Designing an antibody Fv against fungal prefoldin subunit 2

The binder covered a mostly helical surface of fungal prefoldin subunit 2, where leucine, isoleucine, valine and methionine formed a hydrophobic patch bordered by charged side chains. All structures and binding effects described here were computed, not measured.

Target sequence: MSEAEISATFNRFKQELQDLATKAGELELDIEEHKLVIETMEPLEPSRTCFRLINGILVERSVKEVLPALKANKDGITKVIAMLMEQYKKKEIDFQEFQKKHNIRDGKMTIPAK

Starting Fv: VH: QVQLVQSGAEVKKPGSSVKVSCKASGGTYKYYVISWVRQAPGQGLEYLGYIIFYVELDNYNEKFKGRVTITADKSTSTAYMELSSLRSEDTAVYYCARRPIGSPSSDGDEMVWGQGTMVTVSS VL: DVVMTQSPLSLPVTLGQPASISCRSSQSLDEDDGDVDLNWFQQRPGQSPRRLIYKASDRDSGVPDRFSGSGSGTDFTLKISRVEAEDVGVYYCMQDEIFIMTFGQGTKLEIK

Backbone model:
């Protein structure tokens, strides 16, 4: 592998790890938003009117109908975050192995001691 | 009401590739999965892979040994499945299916299938 | 890898009589939250599959109440209390583990 190829691969690893972290962070914000809405809706009467946007049309729903869907969606987002974090861990191990193989420390190739 | 519309039938030669599209119309769900399933004539359903649309996480059935690629275009709400190095055994109807990432519930949990795309591989 | 095994593979039934289809998984489909990851699909000739049952026993929207699902762990059953002409088709059980679909072989239901 040339030094140019090693450098490109190193930068690709860094970008891929950052992309995974960014996606997970965006989903964590969405979880907090779902949590706040769920907390607001849980004490309401099940028959209380609320609205959902479906196909560009506001559709009248009840708390009884919407609340379980919000909880299911939050649980689904949680599963996807776990999948992203598992991919992150695997990629991080591969990155550490790549750096060790090419004697890279702190983003620089090192010269082995004699 | 969500509908999935797939691209039209294709006739292909062995060794070539096919790319099938699956466009969602209606619905604004941010978090959903597009799965691809095929069915050879007279045979059962066979899973190919999926993509989680928002995050573009994909997964593939190992049987296809890297011949399948699933991608997404968020701006057009369209998923694509490309199968390369086609063989006569790949002759099948290819379906896409969409579902939310959450566990099934009474509201907002709808699994929708495309109409299917016939791909014929013949010499 | 999960293997889904259906029986029978061919099921001729007289109109108005009950039908029963069995599905067995190679490993438990019970989830930690008490849910069961088992689905049933109907496919008529020339049509896309249609989900009938999810979570082993819950009917999907618009599915007639003559369809019922039961079971847990590794053994599952789809029942049709009274078979009607429109029930002709192939029935699949399917396990869905974190979006990966595993189908049974299918059971062809036909009117004799």
């Amino acid at each position: 592998m040339s030094e140019a190829e090693i450098s490109a691969t190193f930068n690709r690893f860094k970008q891929e790890l950052q992309d995974l972290a960014t996606k997970a962070g965006e989903l964590e914000l969405d979880i907090e938003e779902h949590k706040l809405v769920i907390e607001t809706m849980e004490p309401l009467e099940p028959s209380r009117t609320c609205f959902r946007l479906i196909n560009g049309i506001l559709v009248e729903r009840s708390v009884k109908e919407v609340l379980p869907a919000l909880k299911a969606n939050k649980d689904g987002i949680t599963k996807v975050i776990a999948m992203l974090m598992e991919q992150y861990k695997k990629k991080e191990i591969d990155f550490q192995e790549f750096q060790k193989k090419h004697n890279i420390r702190d983003g620089k190739m090192t010269i082995p001691a004699k | 009401q969500v509908q999935l519309v797939q691209s039209g039938a294709e006739v292909k030669k062995p060794g070539s590739s096919v790319k099938v599209s699956c466009k969602a119309s209606g619905g604004t769900y941010k978090y959903y999965v597009i799965s691809w399933v095929r069915q050879a004539p007279g045979q059962g359903l066979e899973y190919l892979g999926y993509i989680i649309f928002y995050v573009e996480l994909d997964n593939y059935n190992e049987k296809f040994k890297g011949r399948v690629t699933i991608t997404a275009d968020k701006s057009t709400s369209t998923a694509y499945m490309e199968l390369s190095s086609l063989r006569s055994e790949d002759t099948a109807v290819y379906y896409c299916a969409r579902r939310p990432i959450g566990s099934p519930s009474s509201d907002g949990d709808e699994m929708v299938w495309g109409q299917g795309t016939m791909v014929t591989v013949s010499s | 890898d999960v293997v889904m095994t259906q029986s029978p593979l061919s099921l001729p039934v007289t109109l108005g009589q009950p039908a029963s289809i069995s599905c067995r998984s190679s490993q438990s489909l019970d989830e930690d939250d008490g849910d069961v990851d088992l689905n049933w699909f109907q496919q008529r000739p020339g049509q896309s599959p249609r989900r009938l049952i999810y979570k082993a026993s819950d009917r999907d929207s618009g599915v007639p109440d003559r369809f019922s699902g039961s079971g847990s762990g590794t053994d599952f059953t789809l029942k049709i209390s009274r078979v009607e002409a429109e029930d002709v088709g192939v029935y699949y059980c399917m396990q869905d583990e974190i979006f990966i679909m595993t189908f049974g072989q299918g059971t062809k239901l036909e009117i004799k």

Numbering runs sequentially along each chain, and binder residues are marked heavy or light. At the start, heavy I52, L57 and I101 and light I98 and F99 covered the target helix from G76 to L84. Heavy K30, Y31, Y54 and V55 met the target's K23 to D30 stretch. Each candidate was made from, and compared with, the baseline, meaning the best design up to that point.

1. Per the model, heavy Y31→R in CDR-H1 probably did not alter affinity. The tyrosine had hydrogen-bonded to target D30 and rested against D30 and I77. Arginine formed a salt bridge with D30 instead, while heavy K30 lost its own, so the new charge seems merely to have traded one interaction for another. The edit was not kept.

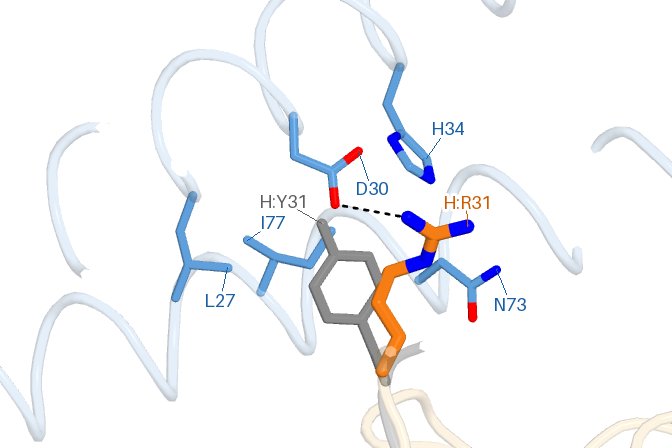
Heavy Y31→R, with the old side chain gray, the new one orange, and target L27, D30, H34, N73 and I77 blue. Each close-up shows one of several predicted models, with close polar atoms joined by dashes; only those that persist from model to model count as bonds in the text.

2. The light F99→M variant, in CDR-L3, showed reduced predicted binding. Methionine lay against target M83 as the ring had, but the binder shifted. Heavy K30 and Y31 let go of target D30, and new heavy-chain contacts with target G76, K79 and V80 apparently did not compensate. The rigid ring may have helped set the binder's orientation.

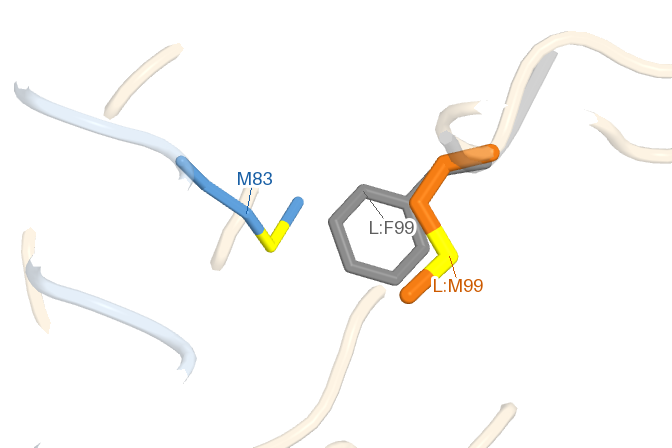
Light F99→M beside target M83, with the old binder laid onto the new pose.

3. The binder bearing heavy Y31→N was predicted to hold the target about as well as the baseline, which stayed in place. Asparagine only grazed target D30 and N73, giving up the tyrosine's hydrogen bond and its packing against I77. Those contacts therefore looked dispensable in this pose, perhaps because heavy K30 still paired with target D30.

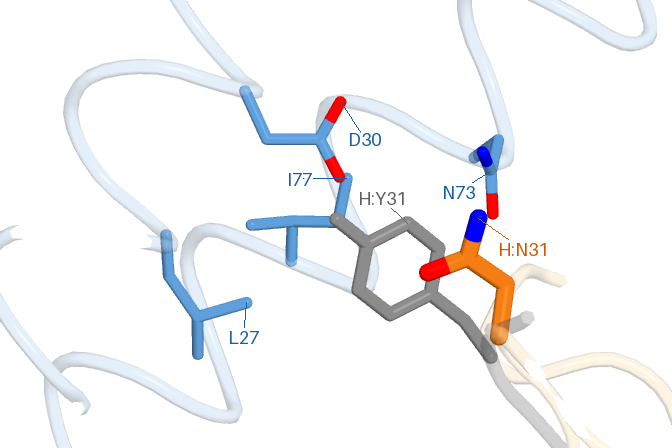
Heavy Y31→N with target L27, D30, N73 and I77.

4. In CDR-H3, heavy D107→Q left modelled binding about as it was. The aspartate had made salt bridges with target R52 and R61 and touched E65, whereas glutamine found no lasting partner. Meanwhile heavy Y29 engaged target H34 and N73, and heavy Y54 came off L27. Either the salt bridges were worth little, as exposed ones often are, or the new contacts offset their loss. Aspartate was retained.

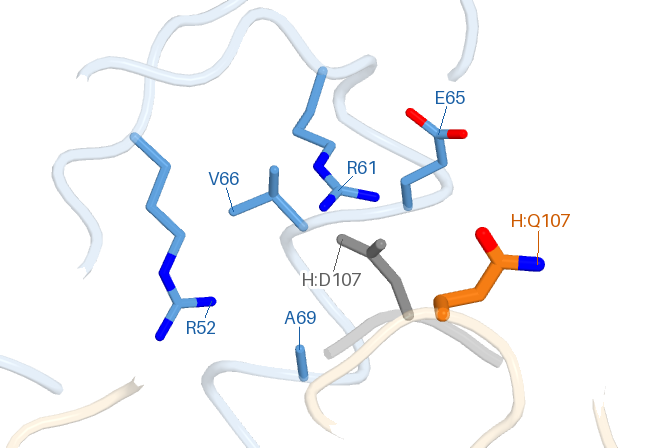
Heavy D107→Q with target R52, R61 and E65.

5. By the model's estimate, heavy G102→D in CDR-H3 sharply lowered affinity. Glycine had sat just within reach of target A72 and G76. Aspartate pressed against A72, while heavy K30, Y54 and D107 lost contacts with target D30, L27 and E65, respectively. A carboxylate so close to the helix probably cost both room and hydration, with no salt bridge in return.

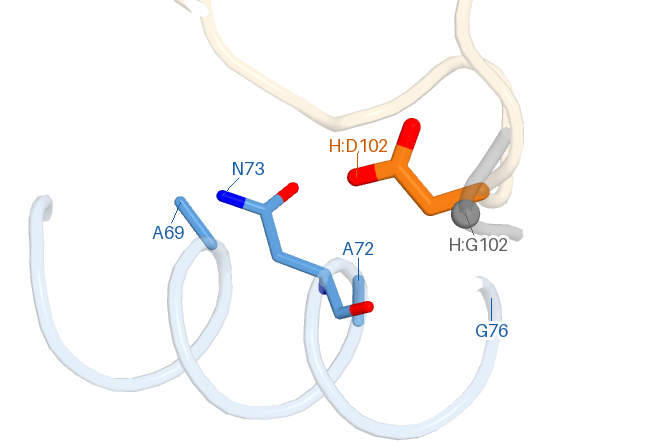
Heavy G102→D with target A69, A72, N73 and G76.

6. The heavy Y31→W variant showed weaker computed binding. Tryptophan spread over target L27 and N73 as well as D30 and I77, but lacked the tyrosine's hydrogen bond. The binder also moved, taking heavy I101 off target V80. Since asparagine had lost that hydrogen bond at no evident cost, displacement by the bulkier ring was the likelier cause.

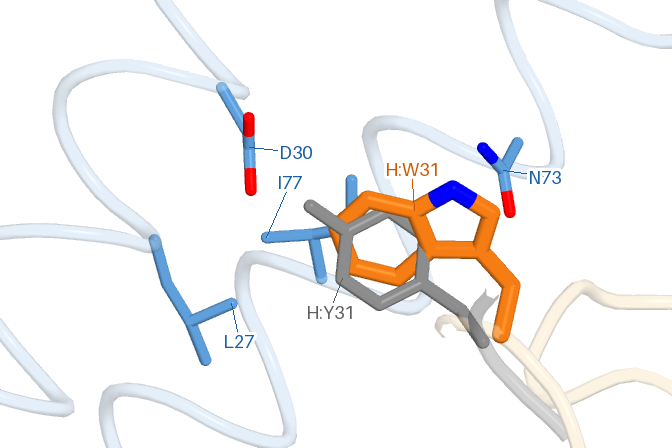
Heavy Y31→W with target L27, D30, N73 and I77.

7. With heavy I101→T in CDR-H3, the binder was expected to stick far less well than the baseline. Isoleucine had covered target G76, I77 and V80, where the glycine's lack of a side chain lets a nonpolar group approach the helix closely. The variant could not be placed reliably, so it is only an inference that threonine was too small and polar for this spot.

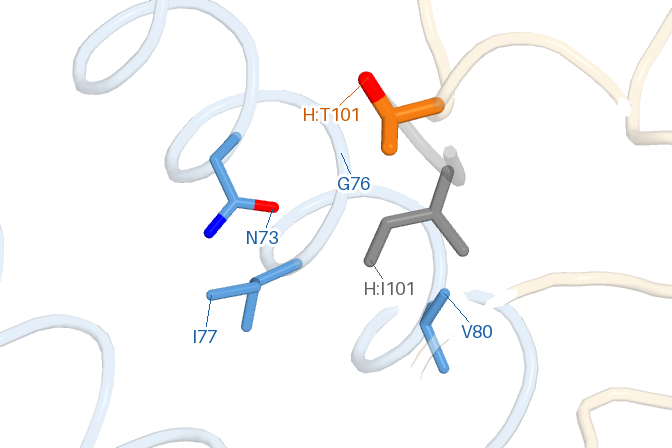
Heavy I101→T laid onto the earlier design's pose, with target N73, G76, I77 and V80.

8. In CDR-L3, light F99→L greatly weakened predicted binding. Phenylalanine had leaned on target M83, but with leucine no trustworthy arrangement of the complex emerged. Together with the methionine result, this suggested that hydrophobicity alone was not enough and that the flat aromatic face, a good partner for a methionine side chain, mattered.

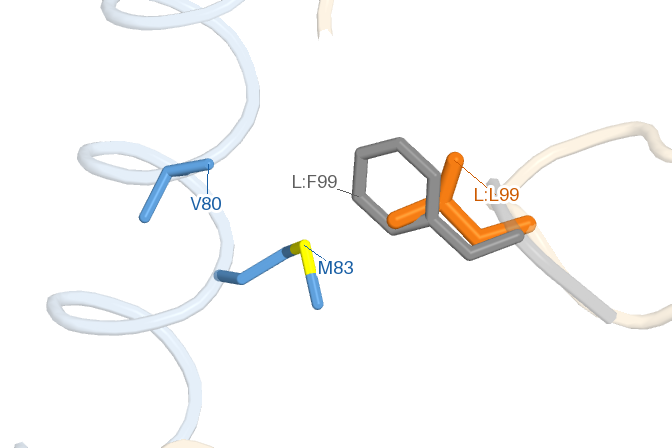
Light F99→L laid onto the earlier design's pose, with target V80 and M83.

9. According to the model, heavy I101→M lowered affinity by a wide margin. Methionine still reached target G76 and V80 but missed I77, and heavy D107 slipped off target E65. These were modest changes for so large a drop. Possibly a flexible, unbranched chain could not reproduce the compact fit of isoleucine.

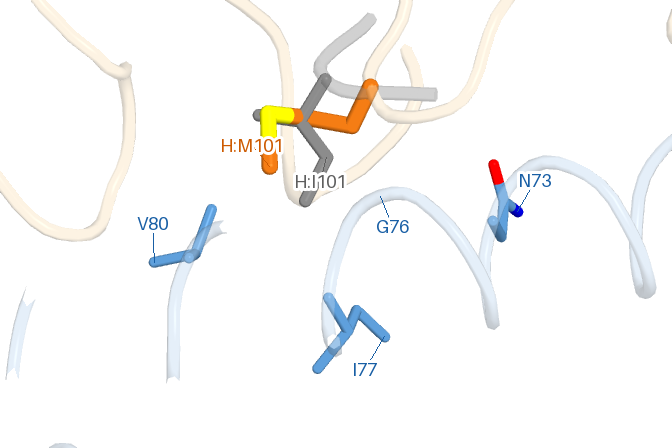
Heavy I101→M with target N73, G76, I77 and V80.

10. The heavy I101→Q variant showed greatly reduced binding in the prediction. It yielded no dependable pose to compare with isoleucine's seat on target G76, I77 and V80. An amide would suit that nonpolar patch poorly, and the replacements taken together pointed to a need for both isoleucine's shape and its hydrophobicity.

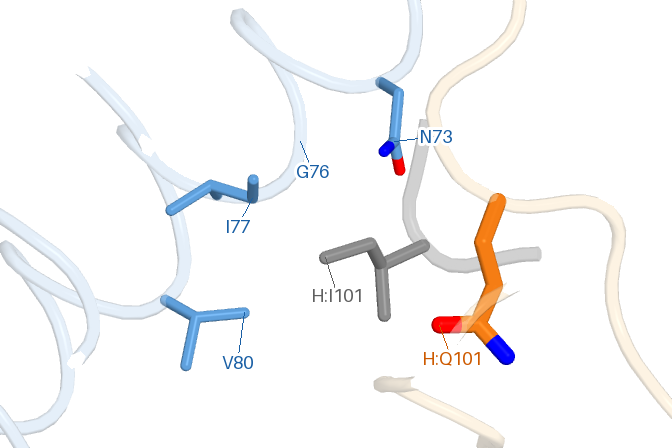
Heavy I101→Q laid onto the earlier design's pose, with target N73, G76, I77 and V80.

11. The binder carrying heavy S103→A in CDR-H3 was computed to bind about as well as the baseline. Serine had brushed target A72 and K79, and alanine brushed only A72. Elsewhere, heavy V55 gained target V80 while contacts with target L27 and E65 lapsed. The hydroxyl seemed to contribute little, and the starting design remained the baseline.

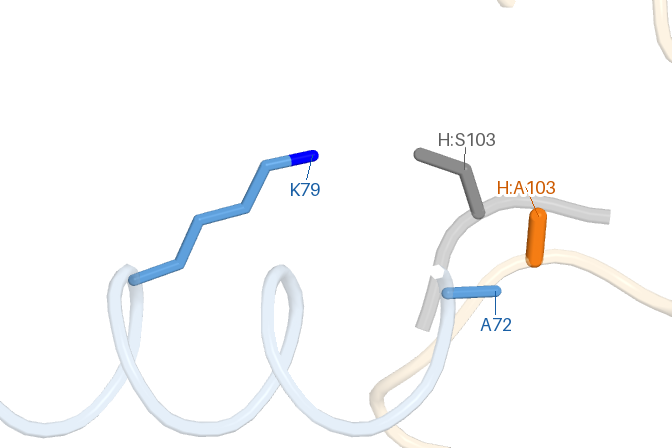
Heavy S103→A with target A72 and K79.

12. In CDR-L3, light I98→L strengthened predicted binding. Isoleucine had touched only target M83, whereas leucine also lay against K79, perhaps because branching farther from the backbone helped it reach the lysine's aliphatic stem. Heavy Y29 also hydrogen-bonded to target H34 and settled against H34 and N73, while heavy Y54 and D107 left target L27 and E65. Similar distant changes had brought no net gain in candidate 4, which favored the local explanation. This candidate became the baseline.

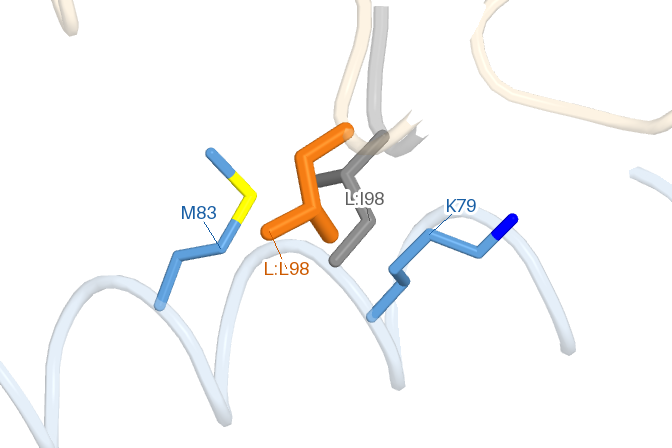
Light I98→L with target K79 and M83.

13. Per the model, heavy G102→N probably lowered affinity relative to the new baseline. Where glycine had hardly met the target, asparagine hydrogen-bonded to K79 and the backbone of A72 and rested on G76. Heavy L57 also gained target Q87, but light L98 lost K79 and heavy Y29 lost its packing against H34. As with aspartate, fitting a side chain here seemed to cost more than it returned, so glycine stayed.

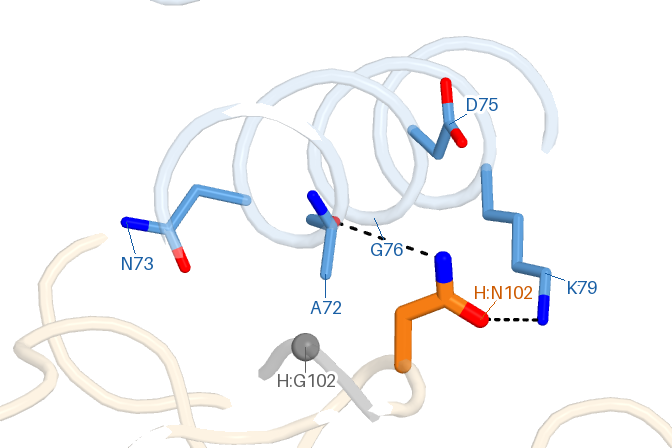
Heavy G102→N with target A72, G76 and K79.

14. The heavy Y54→R variant, in CDR-H2, showed improved predicted binding. In the baseline the tyrosine had no persistent contact, while arginine formed salt bridges with target E26 and D30. These acids lie a helical turn apart, a spacing that plausibly suited a long, positively charged side chain. The binder shifted, heavy Y31 took over target H34 and N73 from heavy Y29, and heavy V55 closed against target K23. The edit was kept.

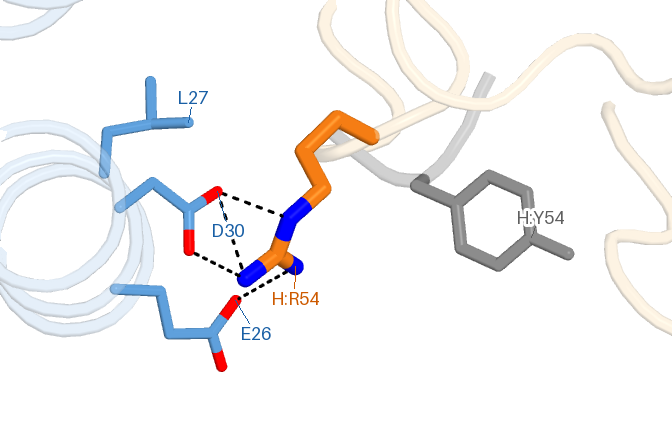
Heavy Y54→R with target E26, L27 and D30.

The best design overall combined light I98→L with heavy Y54→R. It was predicted to bind far better than the start, and its interface was modelled with confidence.

Final Fv: VH: QVQLVQSGAEVKKPGSSVKVSCKASGGTYKYYVISWVRQAPGQGLEYLGYIIFRVELDNYNEKFKGRVTITADKSTSTAYMELSSLRSEDTAVYYCARRPIGSPSSDGDEMVWGQGTMVTVSS VL: DVVMTQSPLSLPVTLGQPASISCRSSQSLDEDDGDVDLNWFQQRPGQSPRRLIYKASDRDSGVPDRFSGSGSGTDFTLKISRVEAEDVGVYYCMQDELFIMTFGQGTKLEIK

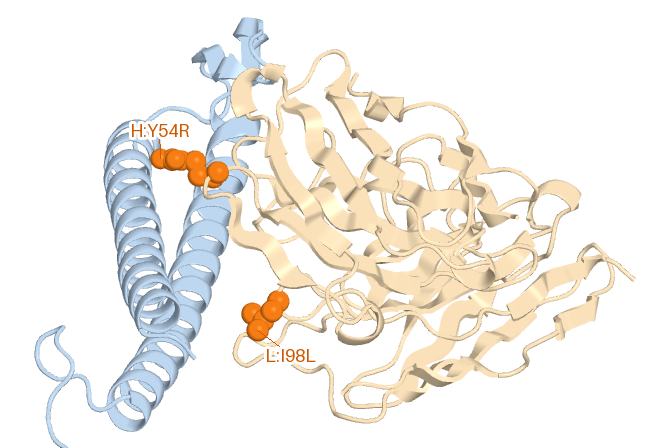
The whole final complex, with the target pale blue, the binder pale orange, and light L98 and heavy R54 as orange spheres.

The predictions favored a closely fitted hydrophobic center with positive charge at its acidic edge. In the center, that meant isoleucine at heavy 101 against target G76 and I77, phenylalanine at light 99 against V80 and M83, and leucine at light 98 beside M83. Heavy I52, V55 and L57 added contacts with target V80, K23, L27 and L84, though they were never varied. At the edge, arginine was preferred at heavy 54, facing target E26 and D30.

Heavy 31, 103 and 107 were more forgiving in the starting design, although tryptophan at heavy 31 was disfavored. The predictions argued against making heavy I101 polar or unbranched, exchanging the ring of light F99 for an aliphatic chain, or replacing heavy G102 with aspartate or asparagine, even when new hydrogen bonds came with the change.